Minibinder substitutions against a Chryseobacterium HTH cro/C1-type protein

The target is an HTH cro/C1-type domain-containing protein from Chryseobacterium. The site is an extended stretch near its N-terminus and the helical surface beside it.

Target sequence: MEEKKINTGRYSEKTKRQIQAENIPEEYPHHRRFFAAVFDIVARQLETDFTNFCKANGIDGRNLEKVIKEPHRNIKVEYFSILVKKYGYSAKWLLTGEGKMK

Starting binder, 93 residues: SNDNDNDIIITVEMDVEDKKYRQNLELTIIVPEDKMKKVRKKVDKFIEKVAEKLLKQKEVDKKKTVKKLKKLAKKILGNAAKVIIKMKIEKLN

Co-folded model of the target and the binder:
């Protein structure tokens, strides 16, 4: 009789949009960090989902979603400011990738 | 723009039977546009119950596991969301 089974594993819950954002090319590091913070906000349940994050902050979600698929598009500096001022993310990390996300 | 961008992708990778097998599960939960807020609690309950069943799993059985997960989806989600289940089992060694 063998009784030494421990079932361990890795679990991930992500929307298709989040997976797409994680695949933004590394040549757009500011975009990658911006969306990493947005989906961290959603994962922490500060906003219900990406759409509600946009609505809560007066952001045109359709335009922001286009950046995920076409990362040469610009993200307004004001949106980075929202992450810093309202949600407490590190400006240093957002701009340089150095230090902690928060 | 893509109608399915709000789909929830659940992935679970786990070793079963003392690391004899690696089980990879992918669940795609398709929620109708603008209905996420209405169904979110049912989706969360479904995911919780899936995790409970997988954590208690002692042996691999692809057909049995898929069948159980489909029944669970029907019970908890009904017509509120659709679930696509993909599973692979790999023998390690």
């Amino acid at each position: 009789m063998e009784e030494k089974k421990i079932n361990t594993g890795r679990y991930s819950e992500k929307t298709k949009r989040q997976i797409q954002a994680e695949n933004i090319p590394e040549e757009y590091p500011h975009h990658r960090r911006f969306f990493a913070a947005v989906f961290d906000i959603v994962a922490r349940q500060l906003e219900t989902d990406f759409t509600n994050f946009c609505k809560a902050n007066g952001i045109d979600g359709r335009n922001l979603e286009k950046v995920i698929k076409e990362p040469h598009r610009n993200i307004k500096v004001e949106y980075f400011s929202i992450l810093v001022k309202k949600y407490g993310y590190s400006a240093k990390w957002l701009l340089t990738g150095e230090g902690k996300m928060k | 723009s893509n109608d399915n961008d709000n789909d929830i992708i659940i992935t679970v990778e786990m070793d079963v039977e003392d690391k004899k097998y690696r089980q990879n599960l992918e669940l795609t939960i398709i929620v109708p546009e603008d209905k996420m807020k209405k169904v979110r609690k049912k989706v969360d309950k479904f995911i919780e119950k899936v995790a409970e069943k997988l954590l208690k799993q002692k042996e691999v059985d692809k057909k049995k596991t898929v069948k159980k997960l489909k029944k669970l989806a029907k019970k908890i989600l009904g017509n509120a969301a659709k679930v696509i289940i993909k599973m692979k089992i790999e023998k390690l060694n």

The binder's first strand pairs with the target backbone, and its first helix lies alongside. Residues belong to the binder unless marked as the target's. Each trial modifies the reference, the best design so far. All structures and binding effects here, however plausible, are computed rather than measured.

In trial 1, the I10N/E17Y variant shows poorer predicted recognition of the target. I10 packs against target Y11 and E13, while E17 only grazes target K5. The variant has no reliable pose, perhaps because polar asparagine replaces the isoleucine poorly.

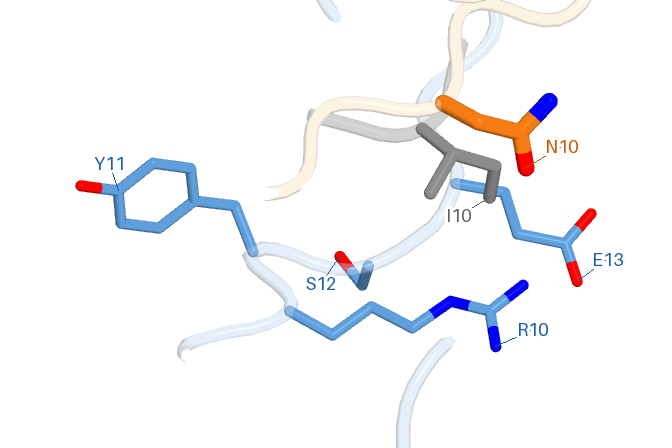
I10N beside target R10, Y11, S12 and E13, with the old side chain gray, the new one orange and target residues blue. Throughout, dashed lines are the polar contacts of just the one model drawn; some don't hold up in repeat predictions, and the text doesn't count them.

In trial 2, the binder carrying N6S/I10L computationally binds comparably to the reference, which stays. Serine gives up the hydrogen bond from N6 to target R17, and leucine keeps target E13 but loses Y11. New packing of M14 and L55 against target I6 may compensate.

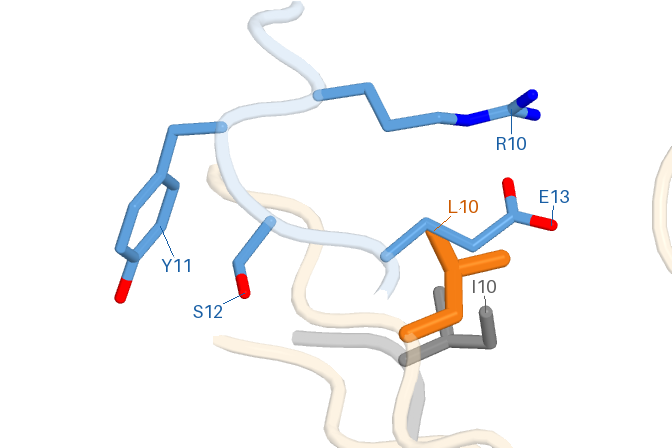
I10L beside target R10, Y11, S12 and E13.

With D7Q/E13D/M14A/E17D in trial 3, predicted association deteriorates. D7 and E13 form backbone hydrogen bonds with target K16 and R10 respectively, while M14 and E17 make only glancing contact. No dependable pose emerges, so the cause is unclear.

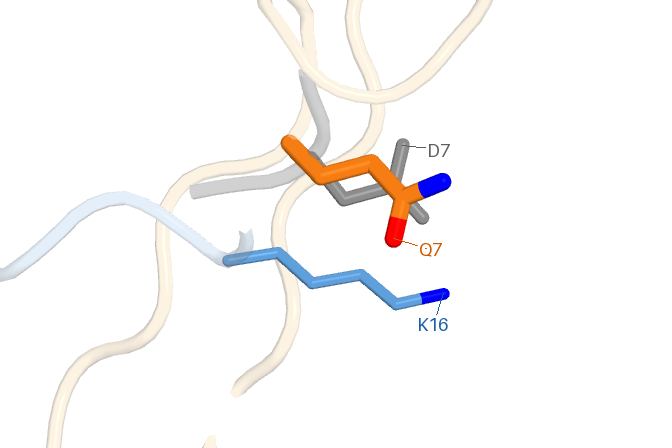
D7Q beside target K16.

Trial 4 evaluates T11S/E13S/R40E, predicted to bind more weakly than the reference. T11 and E13 pair with the target strand, and R40 forms a salt bridge with target E13. The new pose is uncertain, but glutamate at 40 would replace that attraction with repulsion.

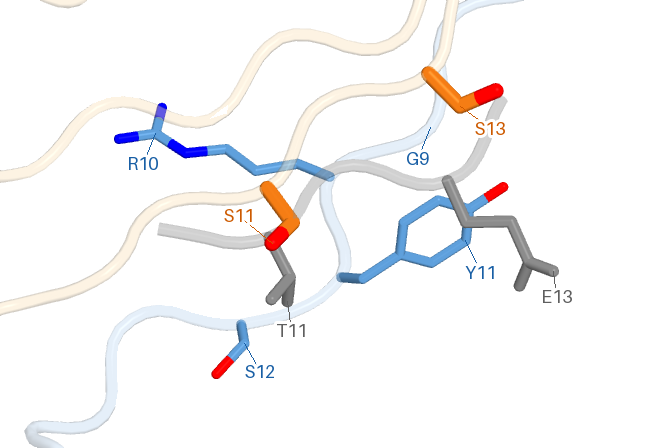
E13S and T11S beside target G9, R10, Y11 and S12.

For trial 5, N6S/T11Q/E13M, the computed verdict is an impaired binder. Its placement cannot be trusted. N6S was tolerated alongside I10L, so suspicion falls more on positions 11 and 13, whose backbones pair with target S12 and R10.

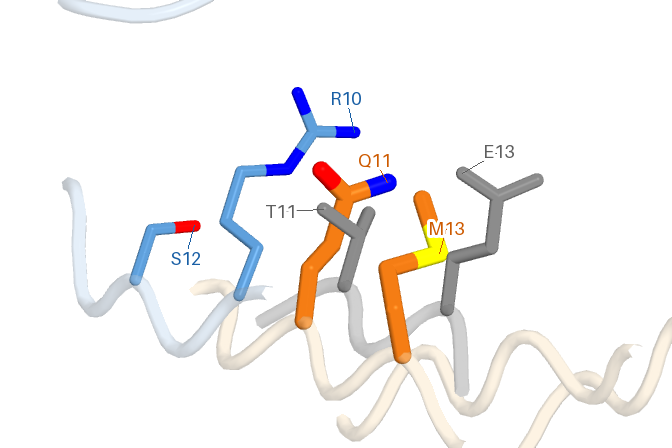
E13M and T11Q beside target R10 and S12.

Per the model, I9T/I10L/E13T/D15E in trial 6 probably lowers affinity. I9 pairs with target K14 and packs against target I19, where threonine would offer less hydrophobic surface. With neighboring strand positions also changed and no credible pose, that explanation is tentative.

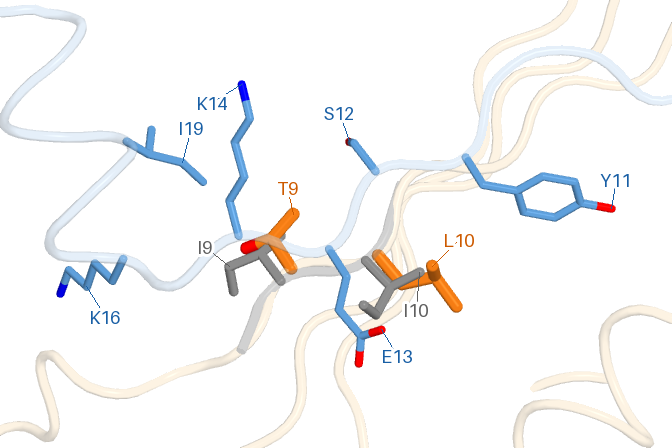
I9T and I10L beside target Y11, S12, E13, K14, K16 and I19.

In trial 7, the N6S/I8Y/T11Q/E17K variant has poorer predicted recognition. I8 rests against target E13, where a tyrosine ring may fit less well, and T11 pairs with target S12. The complex is too uncertain to show which contacts survive.

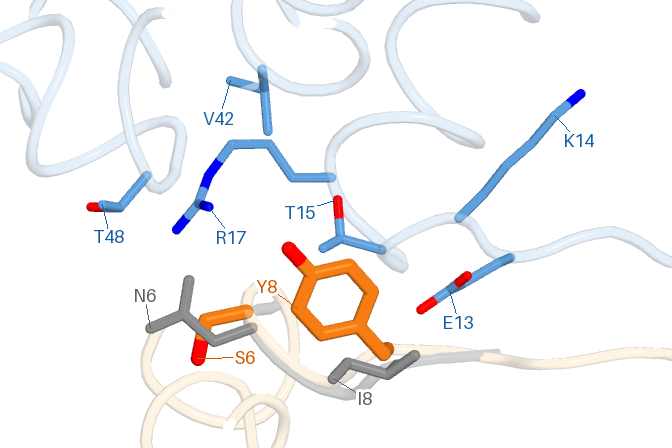
I8Y and N6S beside target E13, K14, T15, R17, V42 and T48.

In trial 8, the binder carrying D5G/I9V computationally binds better and becomes the reference. Glycine keeps the backbone bond to target R17 but sheds the aspartate's other contacts, including a salt bridge with target K69 and an unfavorable approach to target E65. Valine retains target K14 and I19 and adds packing on K16. Either relieved repulsion or the new packing could account for the gain.

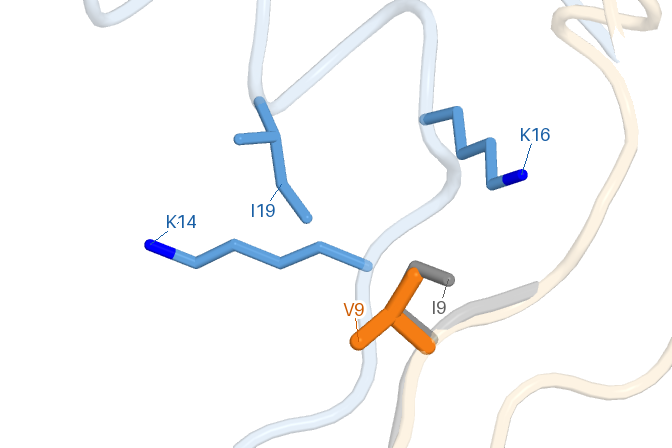
I9V beside target K14, K16 and I19.

With N2D/I8E/V9T/T11K in trial 9, predicted association deteriorates sharply. N2 has no lasting contact, but I8, V9 and T11 all lie along the target. No convincing pose results. Glutamate at 8 would sit by target E13, so repulsion and lost hydrophobic packing are plausible causes.

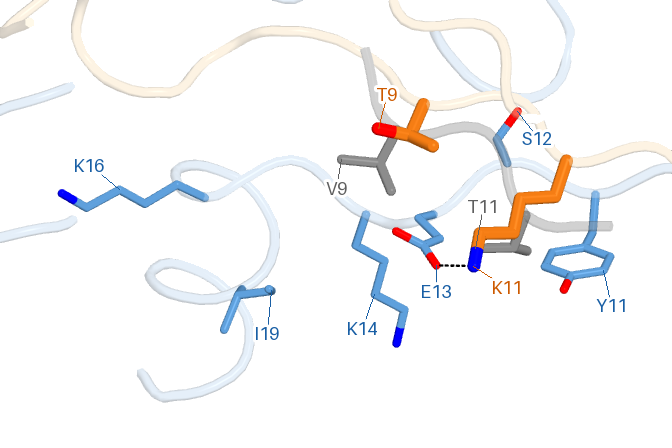
V9T and T11K beside target Y11, S12, E13, K14, K16 and I19.

Trial 10 evaluates G5R/I10V/K19I, predicted to bind about as strongly as the reference, and is not carried forward. Arginine keeps the backbone bond and packs against target R17 and E65, valine preserves contact with target Y11 and E13, and position 19 loses a faint touch on target T8. The pose shifts, trading some contacts for others.

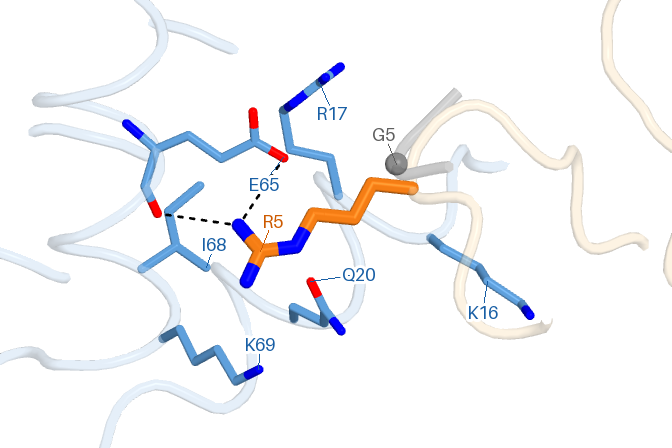
G5R beside target K16, R17, Q20, E65, I68 and K69.

For trial 11, D3N/M14F/F46L, the computed verdict is an improved binder, now the reference. M14 only brushes target G9, whereas phenylalanine packs against hydrophobic target I6. T11 also gains a hydrogen bond to target S12. Positions 3 and 46 make no steady contact, so F14 is the likeliest contributor, though it is not tested alone.

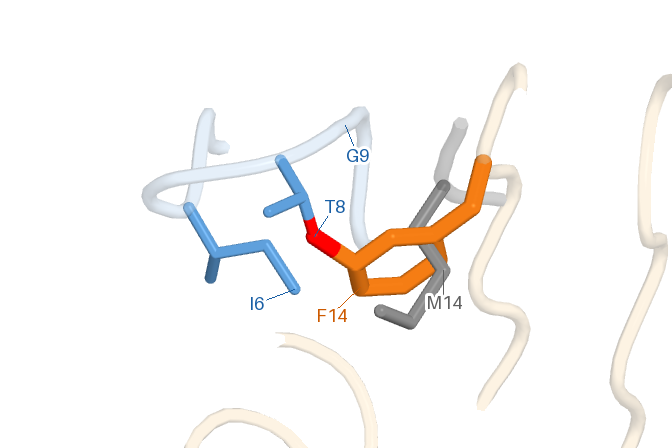
M14F beside target I6, T8 and G9.

Per the model, V9M/E13K in trial 12 probably lowers affinity greatly. The pose is unresolved. Methionine lacks valine's strand-favoring branched shape beside target K16 and I19, and lysine would bring positive charge toward target R10.

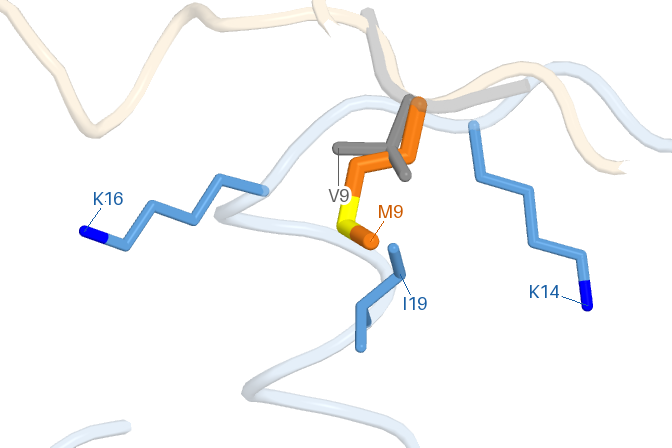
V9M beside target K14, K16 and I19.

In trial 13, the N4D/D15E/E17V/A51P variant shows better predicted recognition and becomes the reference. All four positions previously had little or no contact. In a shifted pose, D4 forms a salt bridge with target K16, while D7 loses its own. E15 bonds to target N7 through backbone and side chain, V17 pairs with target K5, and P51 packs on target I6. The longer strand pairing plausibly explains the gain.

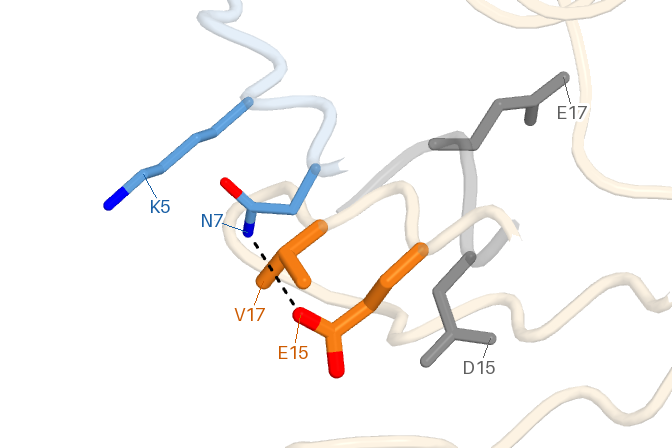
D15E and E17V beside target K5 and N7.

In trial 14, the binder carrying V9E/V16W computationally binds far worse than the reference. Glutamate keeps target K14 and I19 but no longer packs on K16, and tryptophan keeps target I6 but loses K4. The D4 salt bridge and G5 backbone bond also disappear, which new N6 contacts apparently cannot offset.

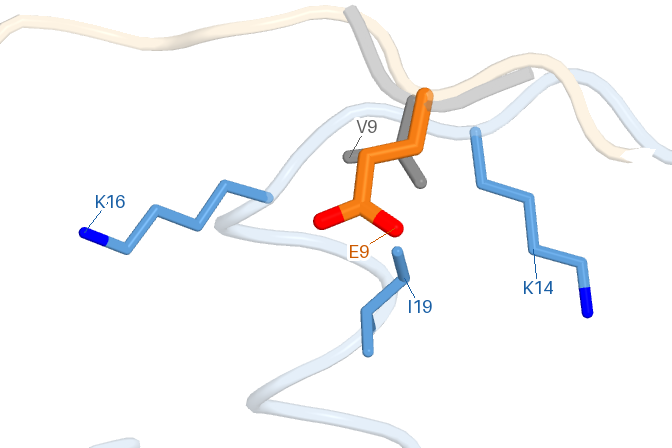
V9E beside target K14, K16 and I19.

With E33G/K62E in trial 15, predicted association improves, and both substitutions are kept. E33 sits near the like-charged target D49, so glycine may help by removing repulsion. Position 62 has no steady contact before or after, leaving its contribution unexplained.

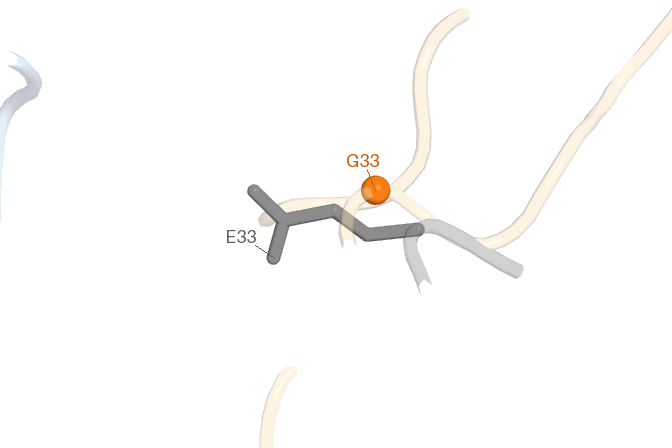
E33G, with no target residue close enough to be drawn.

Trial 16 evaluates I10L/E15R/R40T, predicted to bind much more weakly than the reference. Leucine still packs against target Y11 and E13. R15 keeps only the backbone bond to target N7, and T40 loses the salt bridge with target E13. These polar losses are the more likely cause.

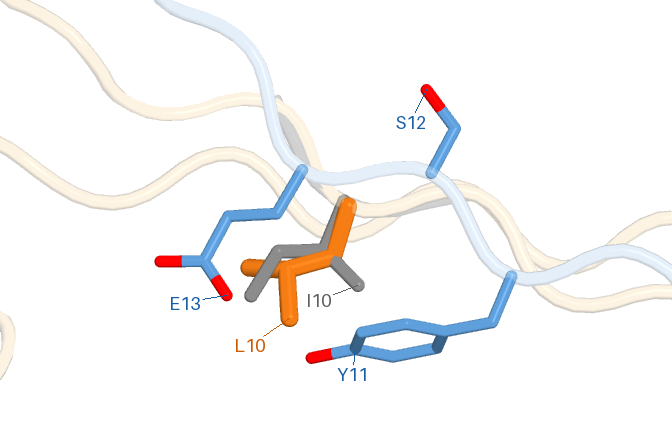
I10L beside target Y11, S12 and E13.

For trial 17, V9W/T11Y/E13L/V16E, the computed verdict is an impaired binder. Positions 9, 11 and 13 keep their backbone bonds, and E16 adds a salt bridge with target K4. However, position 13 stops packing on target G9, E15 loses its side-chain bond to target N7, and V17 unpairs from target K5, suggesting that this end of the strand loosens.

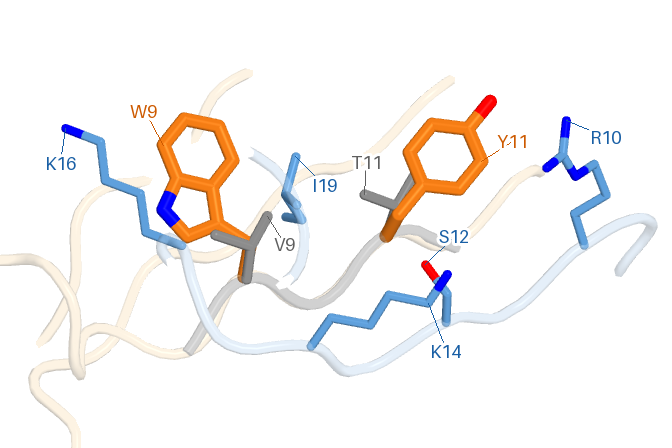
V9W and T11Y beside target R10, S12, K14, K16 and I19.

Per the model, N6T/E13K/K19H in trial 18 probably lowers affinity greatly. K13 keeps its backbone bonds but puts positive charge beside target R10, a likely penalty. T6 trades the hydrogen bond to target R17 for packing, G5 loses its bond to that residue, and position 19 stays out of contact.

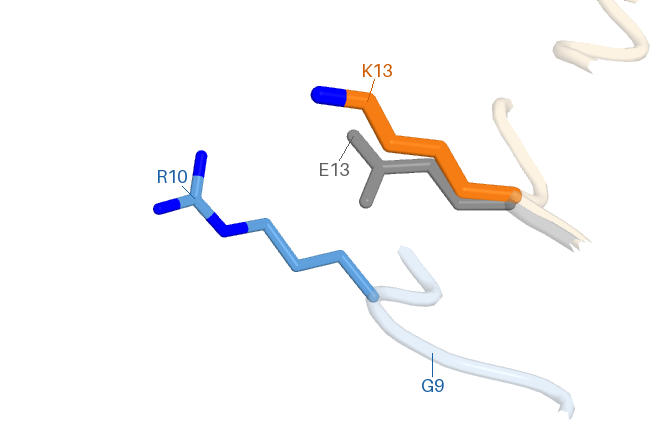
E13K beside target G9 and R10.

The best design comes from trial 15 and carries D3N/N4D/D5G/I9V/M14F/D15E/E17V/E33G/F46L/A51P/K62E. It is predicted to bind far better than the starting binder, with a confidently modelled interface.

Final sequence: SNNDGNDIVITVEFEVVDKKYRQNLELTIIVPGDKMKKVRKKVDKLIEKVPEKLLKQKEVDEKKTVKKLKKLAKKILGNAAKVIIKMKIEKLN

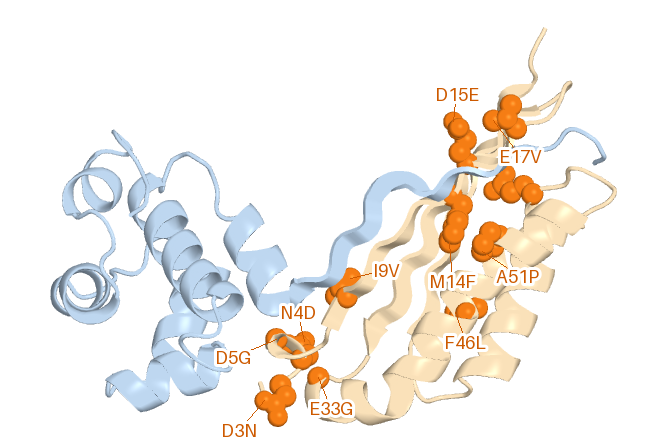
The final complex, with the target pale blue, the binder pale orange and side chains that differ from the start as orange spheres.

The predictions favor a long run of backbone hydrogen bonds, joining binder positions 5, 7, 9, 11, 13, 15 and 17 to the target between R17 and K5. Compact aliphatic side chains suit much of this strand: I8 against target E13, V9 against target K16 and I19, isoleucine or a similar residue at 10 against target Y11, and V16 against target K4 and I6. P51, L54 and L55 further cover target I6, while F14 ends up against target T8.

The favored polar residues are an acid near target K16 (D7 in the final model), T11 opposite target S12, E13 by target R10, E15 by target N7, and R40 by target E13. The predictions argue against lysine at 13, acids facing target E13, D49 or E65, polar or bulky replacements at 9, and giving up T11 or R40. Because every trial combines substitutions, these preferences for individual positions remain inferences.